# Minibinder mutations against a Cetobacterium DUF4402 protein

The binder covered a loop rich in aromatic and aliphatic side chains, together with neighbouring strands, on a DUF4402 domain-containing protein from Cetobacterium. All structures and binding effects described here were computed, not measured.

Target sequence: MKKILSSLFISIGVLAVAQEEAIMEVKAQVIKPLKVEVTKNIDFGKVVAGSFSRVDGEFKVTGEPGEKYIAYIKELGENSGEGTIEMVNSTDSSIKFPVRAWTDLFNFIPTINSKTGYNYHTVGVDLAVPTTQTPGSYTSNLTMIVRYE

Starting design, a 93-residue helical minibinder: SKEEEALRLLLAFYKAIGGSDEEARKLLKEAMEYAKENDEGDVKNFVGKTLGKLIANHPGFDAKAFLKEQGFKNLNEFAEEIAKNITEAVAAQ

The predicted pose of the binder on its target:
Amino acid sequence: MKKILSSLFISIGVLAVAQEEAIMEVKAQVIKPLKVEVTKNIDFGKVVAGSFSRVDGEFKVTGEPGEKYIAYIKELGENSGEGTIEMVNSTDSSIKFPVRAWTDLFNFIPTINSKTGYNYHTVGVDLAVPTTQTPGSYTSNLTMIVRYE
Amino acid sequence: SKEEEALRLLLAFYKAIGGSDEEARKLLKEAMEYAKENDEGDVKNFVGKTLGKLIANHPGFDAKAFLKEQGFKNLNEFAEEIAKNITEAVAAQ
């Protein structure tokens, strides 16, 4: 019985002198922010009712070379390469007509070009003007959203 | 070979959109030239944007059904497989 108690007291004494430490490494990798800009607008100019025309536009995305990113057209949805948008009369928002818009981003996860630090993305609109469309100025929006994956 | 596997996928795609074998072989050649000086991710961008634009220019083509039939979830996976095979083929030259 006394030997067991003596071993316990010795063990307690040793623990009282010891100190403990742990090192936590703090790491971060800072990367360039994404930028997006329009480099070619879609402007049909003057068109007549009943006509069809197609014009392409272009966005430029700049960021950290080699990094994957998500890019999509808000009006078409994140995983859509095409859809219908409305051309809306500038003075009467109840006057509008549907047109097809499309992108090169159909269900795709691009990478910032590893050499240049940017990519271009094509968008387009197929403008089929109804034969009875009210004359006037019409507009719509194509908004590119970008984020790192 | 890795080049033949990439060609098989491109041939299937062009056949599905009503294109020719010559168009598929042309894209393969262009992508292989591109791969000589560009990383796999850049090659994937090149292929993926090219095919995405073709899908957009063929609105009657059911790309989702084609991709599912070929065993891919989406265009990204399809382009990744092509880019991987092309990059490996070029590295072996």
């Amino acid at each position: 019985m006394k030997k067991i108690l003596s071993s316990l007291f010795i063990s307690i004494g040793v623990l009282a002198v010891a100190q403990e430490e742990a090192i936590m490494e703090v790491k971060a990798q800072v990367i360039k922010p994404l930028k997006v800009e329009v480099t070619k607008n879609i402007d049909f100019g003057k068109v007549v009712a009943g006509s069809f025309s197609r014009v392409d536009g272009e966005f430029k995305v700049t960021g950290e070379p080699g990094e994957k990113y998500i890019a999509y057209i808000k009006e078409l949805g994140e995983n859509s390469g095409e859809g219908t948008i409305e051309m809306v009369n500038s003075t009467d928002s109840s006057i509008k007509f549907p047109v097809r818009a499309w992108t090169d981003l159909f269900n795709f996860i691009p990478t910032i070009n590893s050499k240049t630090g940017y990519n271009y993305h094509t968008v387009g609109v197929d403008l089929a003007v109804p034969t009875t469309q009210t004359p006037g100025s019409y507009t719509s929006n194509l908004t590119m959203i970008v984020r790192y994956e | 070979s890795k080049e033949e596997e990439a060609l098989r996928l491109l041939l299937a795609f062009y056949k599905a959109i009503g294109g020719s074998d010559e168009e598929a072989r042309k894209l393969l050649k262009e992508a292989m030239e591109y791969a000589k000086e560009n990383d796999e991710g850049d090659v994937k961008n090149f292929v993926g944007k090219t095919l995405g634009k073709l899908i957009a220019n063929h609105p009657g083509f059911d790309a989702k059904a084609f991709l599912k039939e070929q065993g891919f979830k989406n265009l990204n996976e399809f382009a990744e497989e092509i880019a991987k095979n092309i990059t490996e083929a070029v590295a072996a030259q």

Binder helix 3 ran along this surface, while helices 4 and 5 met target loop residues Phe106 to Ile109. Each variant was made from and compared with the incumbent, the best design up to that point.

## Lys44 to Phe and Asn76 to Arg

Changing binder Lys44 to Phe and Asn76 to Arg gave a variant that ranked far worse. Both original residues had hydrogen-bonded to the backbone of target Ile109 and rested against target Phe108. Losing those bonds may have mattered, but the variant could not be placed reliably on the target.

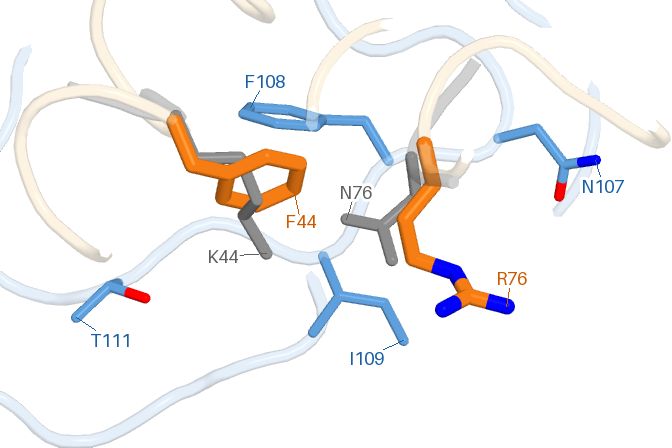
Binder Asn76 to Arg and Lys44 to Phe, with old side chains gray, new ones orange, and target Asn107, Phe108, Ile109 and Thr111 blue. In every panel, a dashed line is a polar contact in that particular model; the text follows the consensus of the predictions, so the two can differ.

## Asp42 to Gly, Lys44 to Met and Ala56 to Gly

With binder Asp42 to Gly, Lys44 to Met and Ala56 to Gly, predicted affinity was much lower. The original residues had contacted target Ser114, Ile109 and Trp102, respectively. No dependable complex emerged, perhaps because polar contacts were removed or two glycines loosened helix 3.

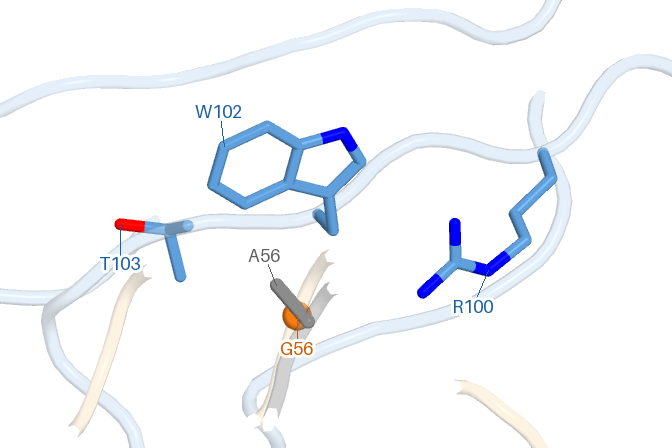
Binder Ala56 to Gly beside target Arg100, Trp102 and Thr103.

## Gly48 to Leu and Leu67 to Ile

Binder Gly48 to Leu with Leu67 to Ile was predicted to weaken binding greatly. Gly48 had grazed target Asp104 and Phe108, and Leu67 had brushed target Phe106. The new binding geometry was uncertain; leucine may have needed more room than position 48 offered.

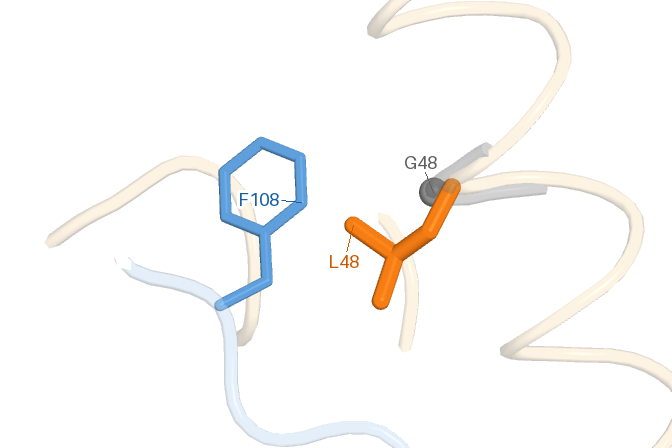
Binder Gly48 to Leu beside target Phe108.

## Asn38 to Ser, Gly48 to Glu and Lys64 to Arg

The variant combining binder Asn38 to Ser, Gly48 to Glu and Lys64 to Arg ranked far worse. Its placement was also unreliable. Asn38 had made only glancing contacts, while Lys64 had leaned on target Phe106. Crowding at binder position 48 was again plausible, though neither mutation there was tested alone.

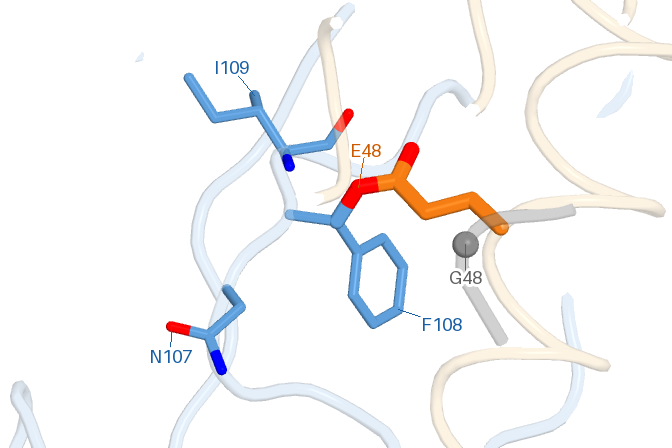
Binder Gly48 to Glu near target Asn107, Phe108 and Ile109.

## Asn45 to Glu

After binder Asn45 to Glu, the modelled interaction got weaker. This helix 3 residue kept its hydrogen bond to the backbone of target Thr111, added one to target Asn119 and reached target Phe108. These extra contacts did not explain the decline, and the starting design remained the incumbent.

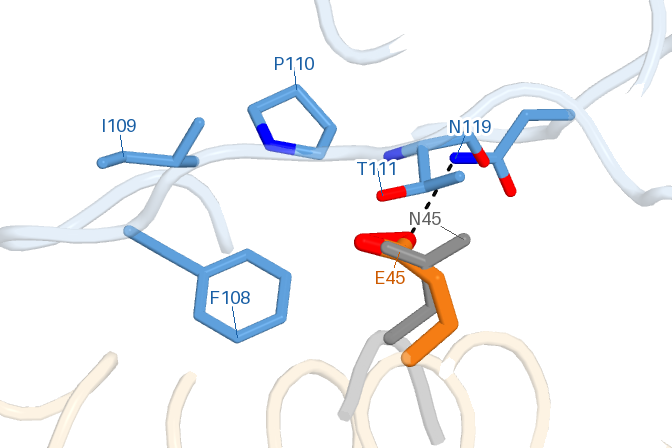
Binder Asn45 to Glu with target Phe108, Ile109, Pro110, Thr111 and Asn119.

## Asn74 to Ser

Binder Asn74 to Ser was predicted to strengthen binding greatly and was carried forward. In the loop before helix 5, asparagine had pressed against target Asn107, whereas serine only brushed it. Binder Leu75 now contacted that residue and formed a backbone-to-backbone hydrogen bond with it, while binder Glu80 gained a salt bridge to target Lys68. The smaller side chain probably let helix 5 settle closer.

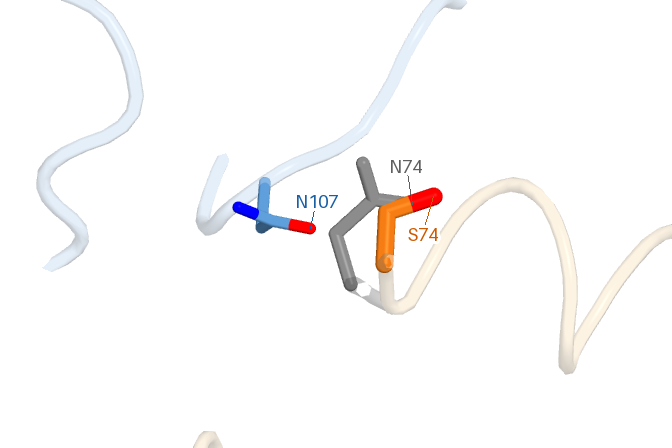
Binder Asn74 to Ser beside target Asn107.

## Asp39 to His, Ile55 to Trp and Asn76 to Ser

Together, binder Asp39 to His, Ile55 to Trp and Asn76 to Ser gave much lower predicted affinity. Histidine lost the hydrogen bond to target Ser114. Serine kept the hydrogen bonds of Asn76 but not its packing against target Ile109. Tryptophan still met target Phe106, but binder Ala63 no longer did, suggesting that the larger ring disturbed the fit.

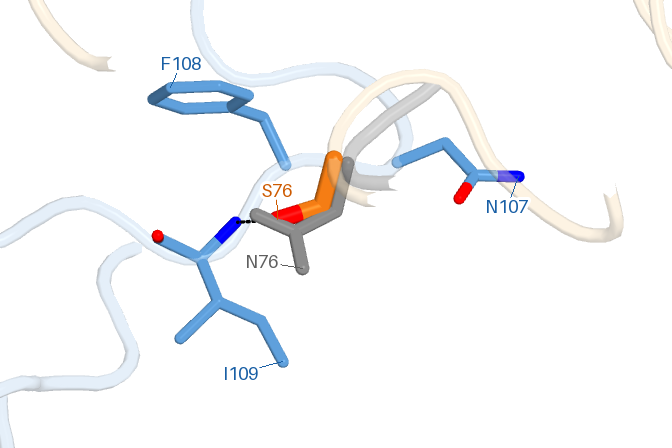
Binder Asn76 to Ser with target Asn107, Phe108 and Ile109.

## Arg25 to Glu and Ala79 to Val

A variant carrying binder Arg25 to Glu and Ala79 to Val ranked better and became the incumbent. On helix 5, alanine had scarcely reached target Phe108, whereas valine packed against it. Binder Lys49 also exchanged earlier contacts for a salt bridge to target Asp104 and a hydrogen bond to target Thr122. Position 25 had no lasting target contact, so added hydrophobic packing was the likelier cause, though it was not isolated.

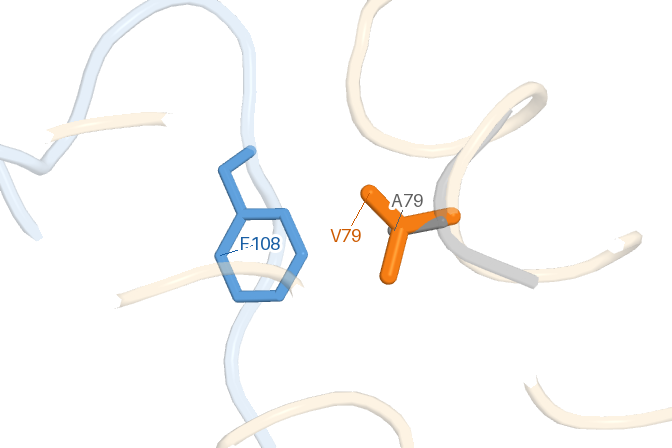
Binder Ala79 to Val beside target Phe108.

## Asp21 to Pro

Binder Asp21 to Pro left predicted affinity about the same and was not kept. Neither side chain at this helix 2 position engaged the target consistently.

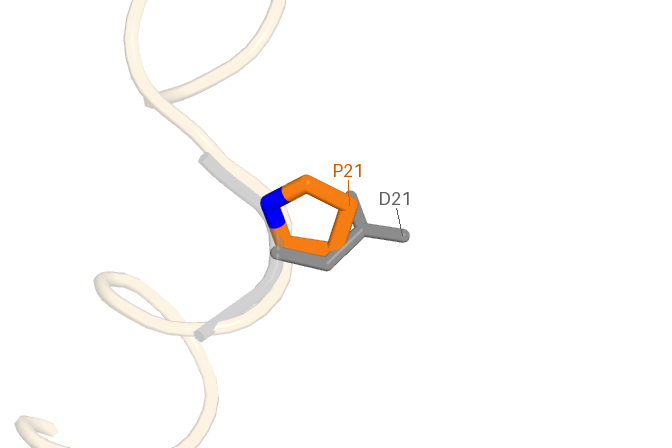
Binder Asp21 to Pro, with no target residue close enough to draw.

## Asn38 to His

With binder Asn38 to His, the modelled interaction was essentially unchanged. Histidine in this loop lay against target Lys115, which asparagine had only skimmed, but the incumbent stayed in place.

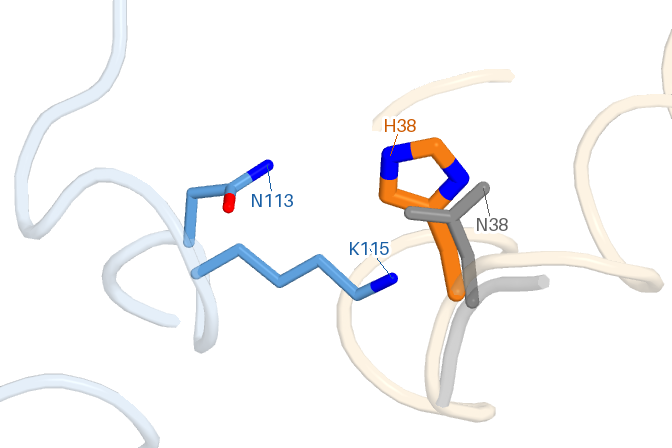
Binder Asn38 to His near target Asn113 and Lys115.

## Glu25 to Arg, Gly52 to Thr and Leu54 to Ala

Binder Glu25 to Arg, Gly52 to Thr and Leu54 to Ala made the modelled interaction much weaker. On helix 3, threonine hydrogen-bonded to the backbone of target Asp104, which glycine had hardly contacted. However, binder Lys49 lost its links to target Asp104 and Thr122, and binder Leu75 lost its backbone bond to target Asn107. Branched threonine may have shifted the helix, or shortening binder Leu54, which had no persistent target contact, may have loosened the fold.

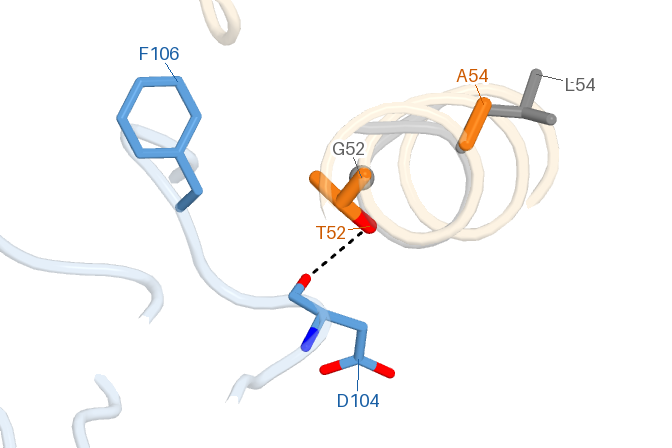
Binder Gly52 to Thr and Leu54 to Ala with target Asp104 and Phe106.

## Gly19 to Ser, Asn45 to Asp and Gly52 to Asn

For binder Gly19 to Ser, Asn45 to Asp and Gly52 to Asn, predicted affinity was higher, and all three were carried forward. Asn52 nestled against target Asp104, Leu105 and Phe106 and hydrogen-bonded to their backbone, a role suited to an amide that both donates and accepts. Binder Asp45 kept the bond to target Thr111 and added one to target Asn119. Binder Lys49 switched from target Asp104 and Thr122 back to Asn119, while binder Ser19 stayed out of the interface.

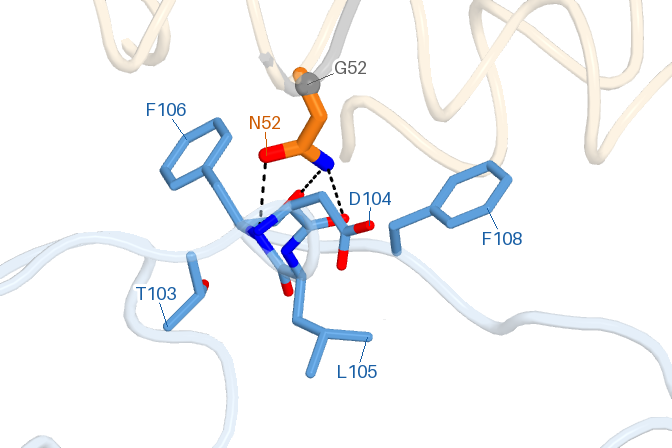
Binder Gly52 to Asn with target Thr103, Asp104, Leu105, Phe106 and Phe108.

## Asn52 to Gly and Asn76 to Asp

Pairing binder Asn52 to Gly with Asn76 to Asp was predicted to weaken binding. Glycine gave up the bonds to the target loop's backbone. Aspartate preserved the contacts of Asn76, yet other links disappeared, including those from binder Lys44 to target Ile109 and binder Glu80 to target Lys68. Either the missing amide at 52 or the new charge could have contributed.

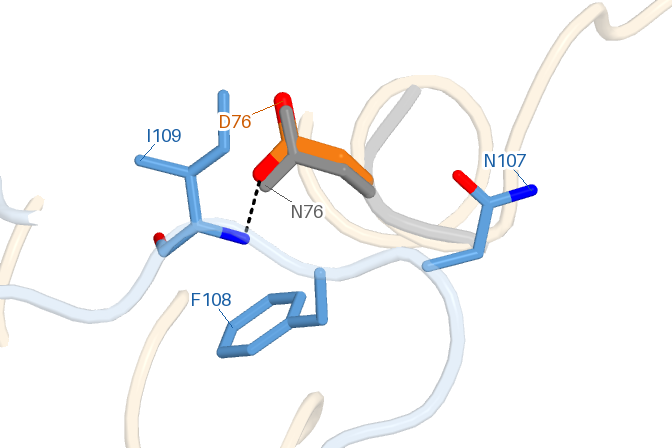
Binder Asn76 to Asp beside target Asn107, Phe108 and Ile109.

## Asp45 to Asn, Asn52 to Gly and Leu75 to Phe

The variant with binder Asp45 to Asn, Asn52 to Gly and Leu75 to Phe ranked far worse. The two reversions removed hydrogen bonds to target Asn119 and the loop backbone. Phenylalanine reached target Phe108 but lost hold of target Asn107. Binder Lys64 and Asn76 also stopped packing against the target's phenylalanines, possibly displaced by the new ring.

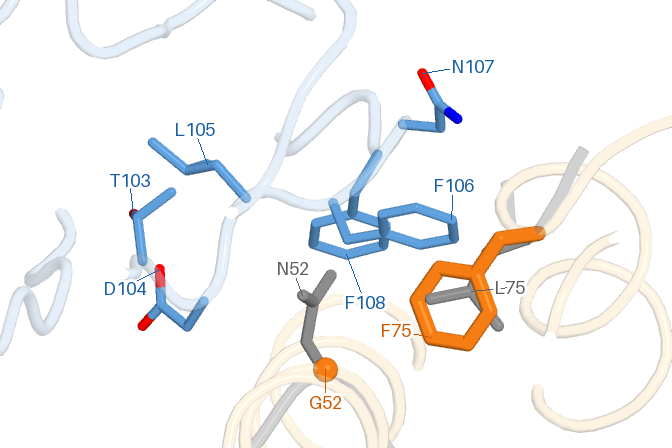
Binder Asn52 to Gly and Leu75 to Phe with target Thr103 through Phe108.

## Asn52 to Leu

On its own, binder Asn52 to Leu made predicted affinity much lower. Leucine contacted target Asp104, Phe106 and Phe108, but its side chain could not hydrogen-bond to the backbone. Binder Asp39 also lost its bond to target Ser114. Because leucine and asparagine are similar in size, the result suggested that this spot rewarded well-placed polar atoms over simple filling.

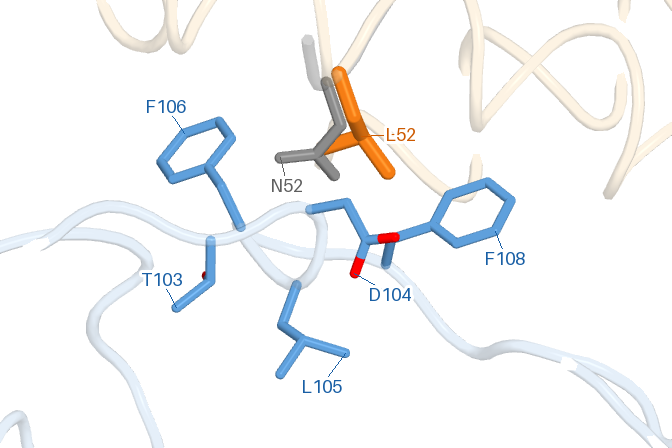
Binder Asn52 to Leu with target Thr103, Asp104, Leu105, Phe106 and Phe108.

## The resulting design

The best design carried Gly19 to Ser, Arg25 to Glu, Asn45 to Asp, Gly52 to Asn, Asn74 to Ser and Ala79 to Val. It ranked far better than the start, and its interface was predicted with confidence.

Final sequence: SKEEEALRLLLAFYKAIGSSDEEAEKLLKEAMEYAKENDEGDVKDFVGKTLNKLIANHPGFDAKAFLKEQGFKSLNEFVEEIAKNITEAVAAQ

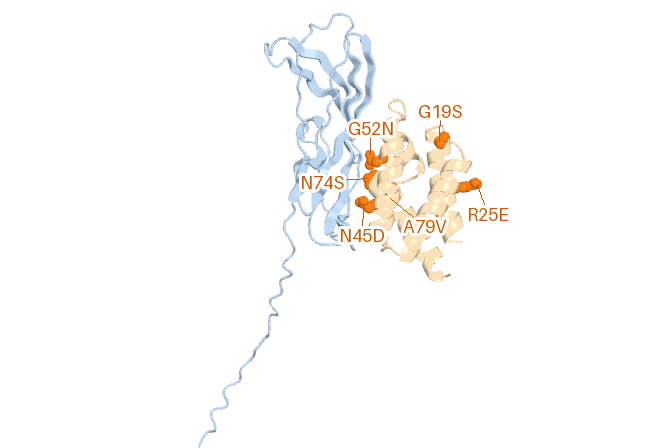
The whole final complex, with the target pale blue, the binder pale orange and side chains that differ from the start as orange spheres.

## What this target wants from a binder

The predictions favored hydrogen bonds to the target's exposed backbone, surrounded by moderately sized hydrophobic side chains. Binder Lys44, Asp45, Lys49, Asn52 and Asn76 supplied those bonds, while binder Ile55, Leu75 and Val79 covered target Phe106 and Phe108. At the edges, binder Asp39 and Asp42 held target Ser114, and binder Glu80 paired with target Lys68.

Single mutations gave the clearest predicted preferences in the binder: a small serine over asparagine at 74, asparagine over leucine at 52, and asparagine over the longer glutamate at 45. Combined mutations argued more tentatively for keeping Gly48 and avoiding aromatic rings at 44, 55 and 75, threonine at 52, and extra glycines in helix 3.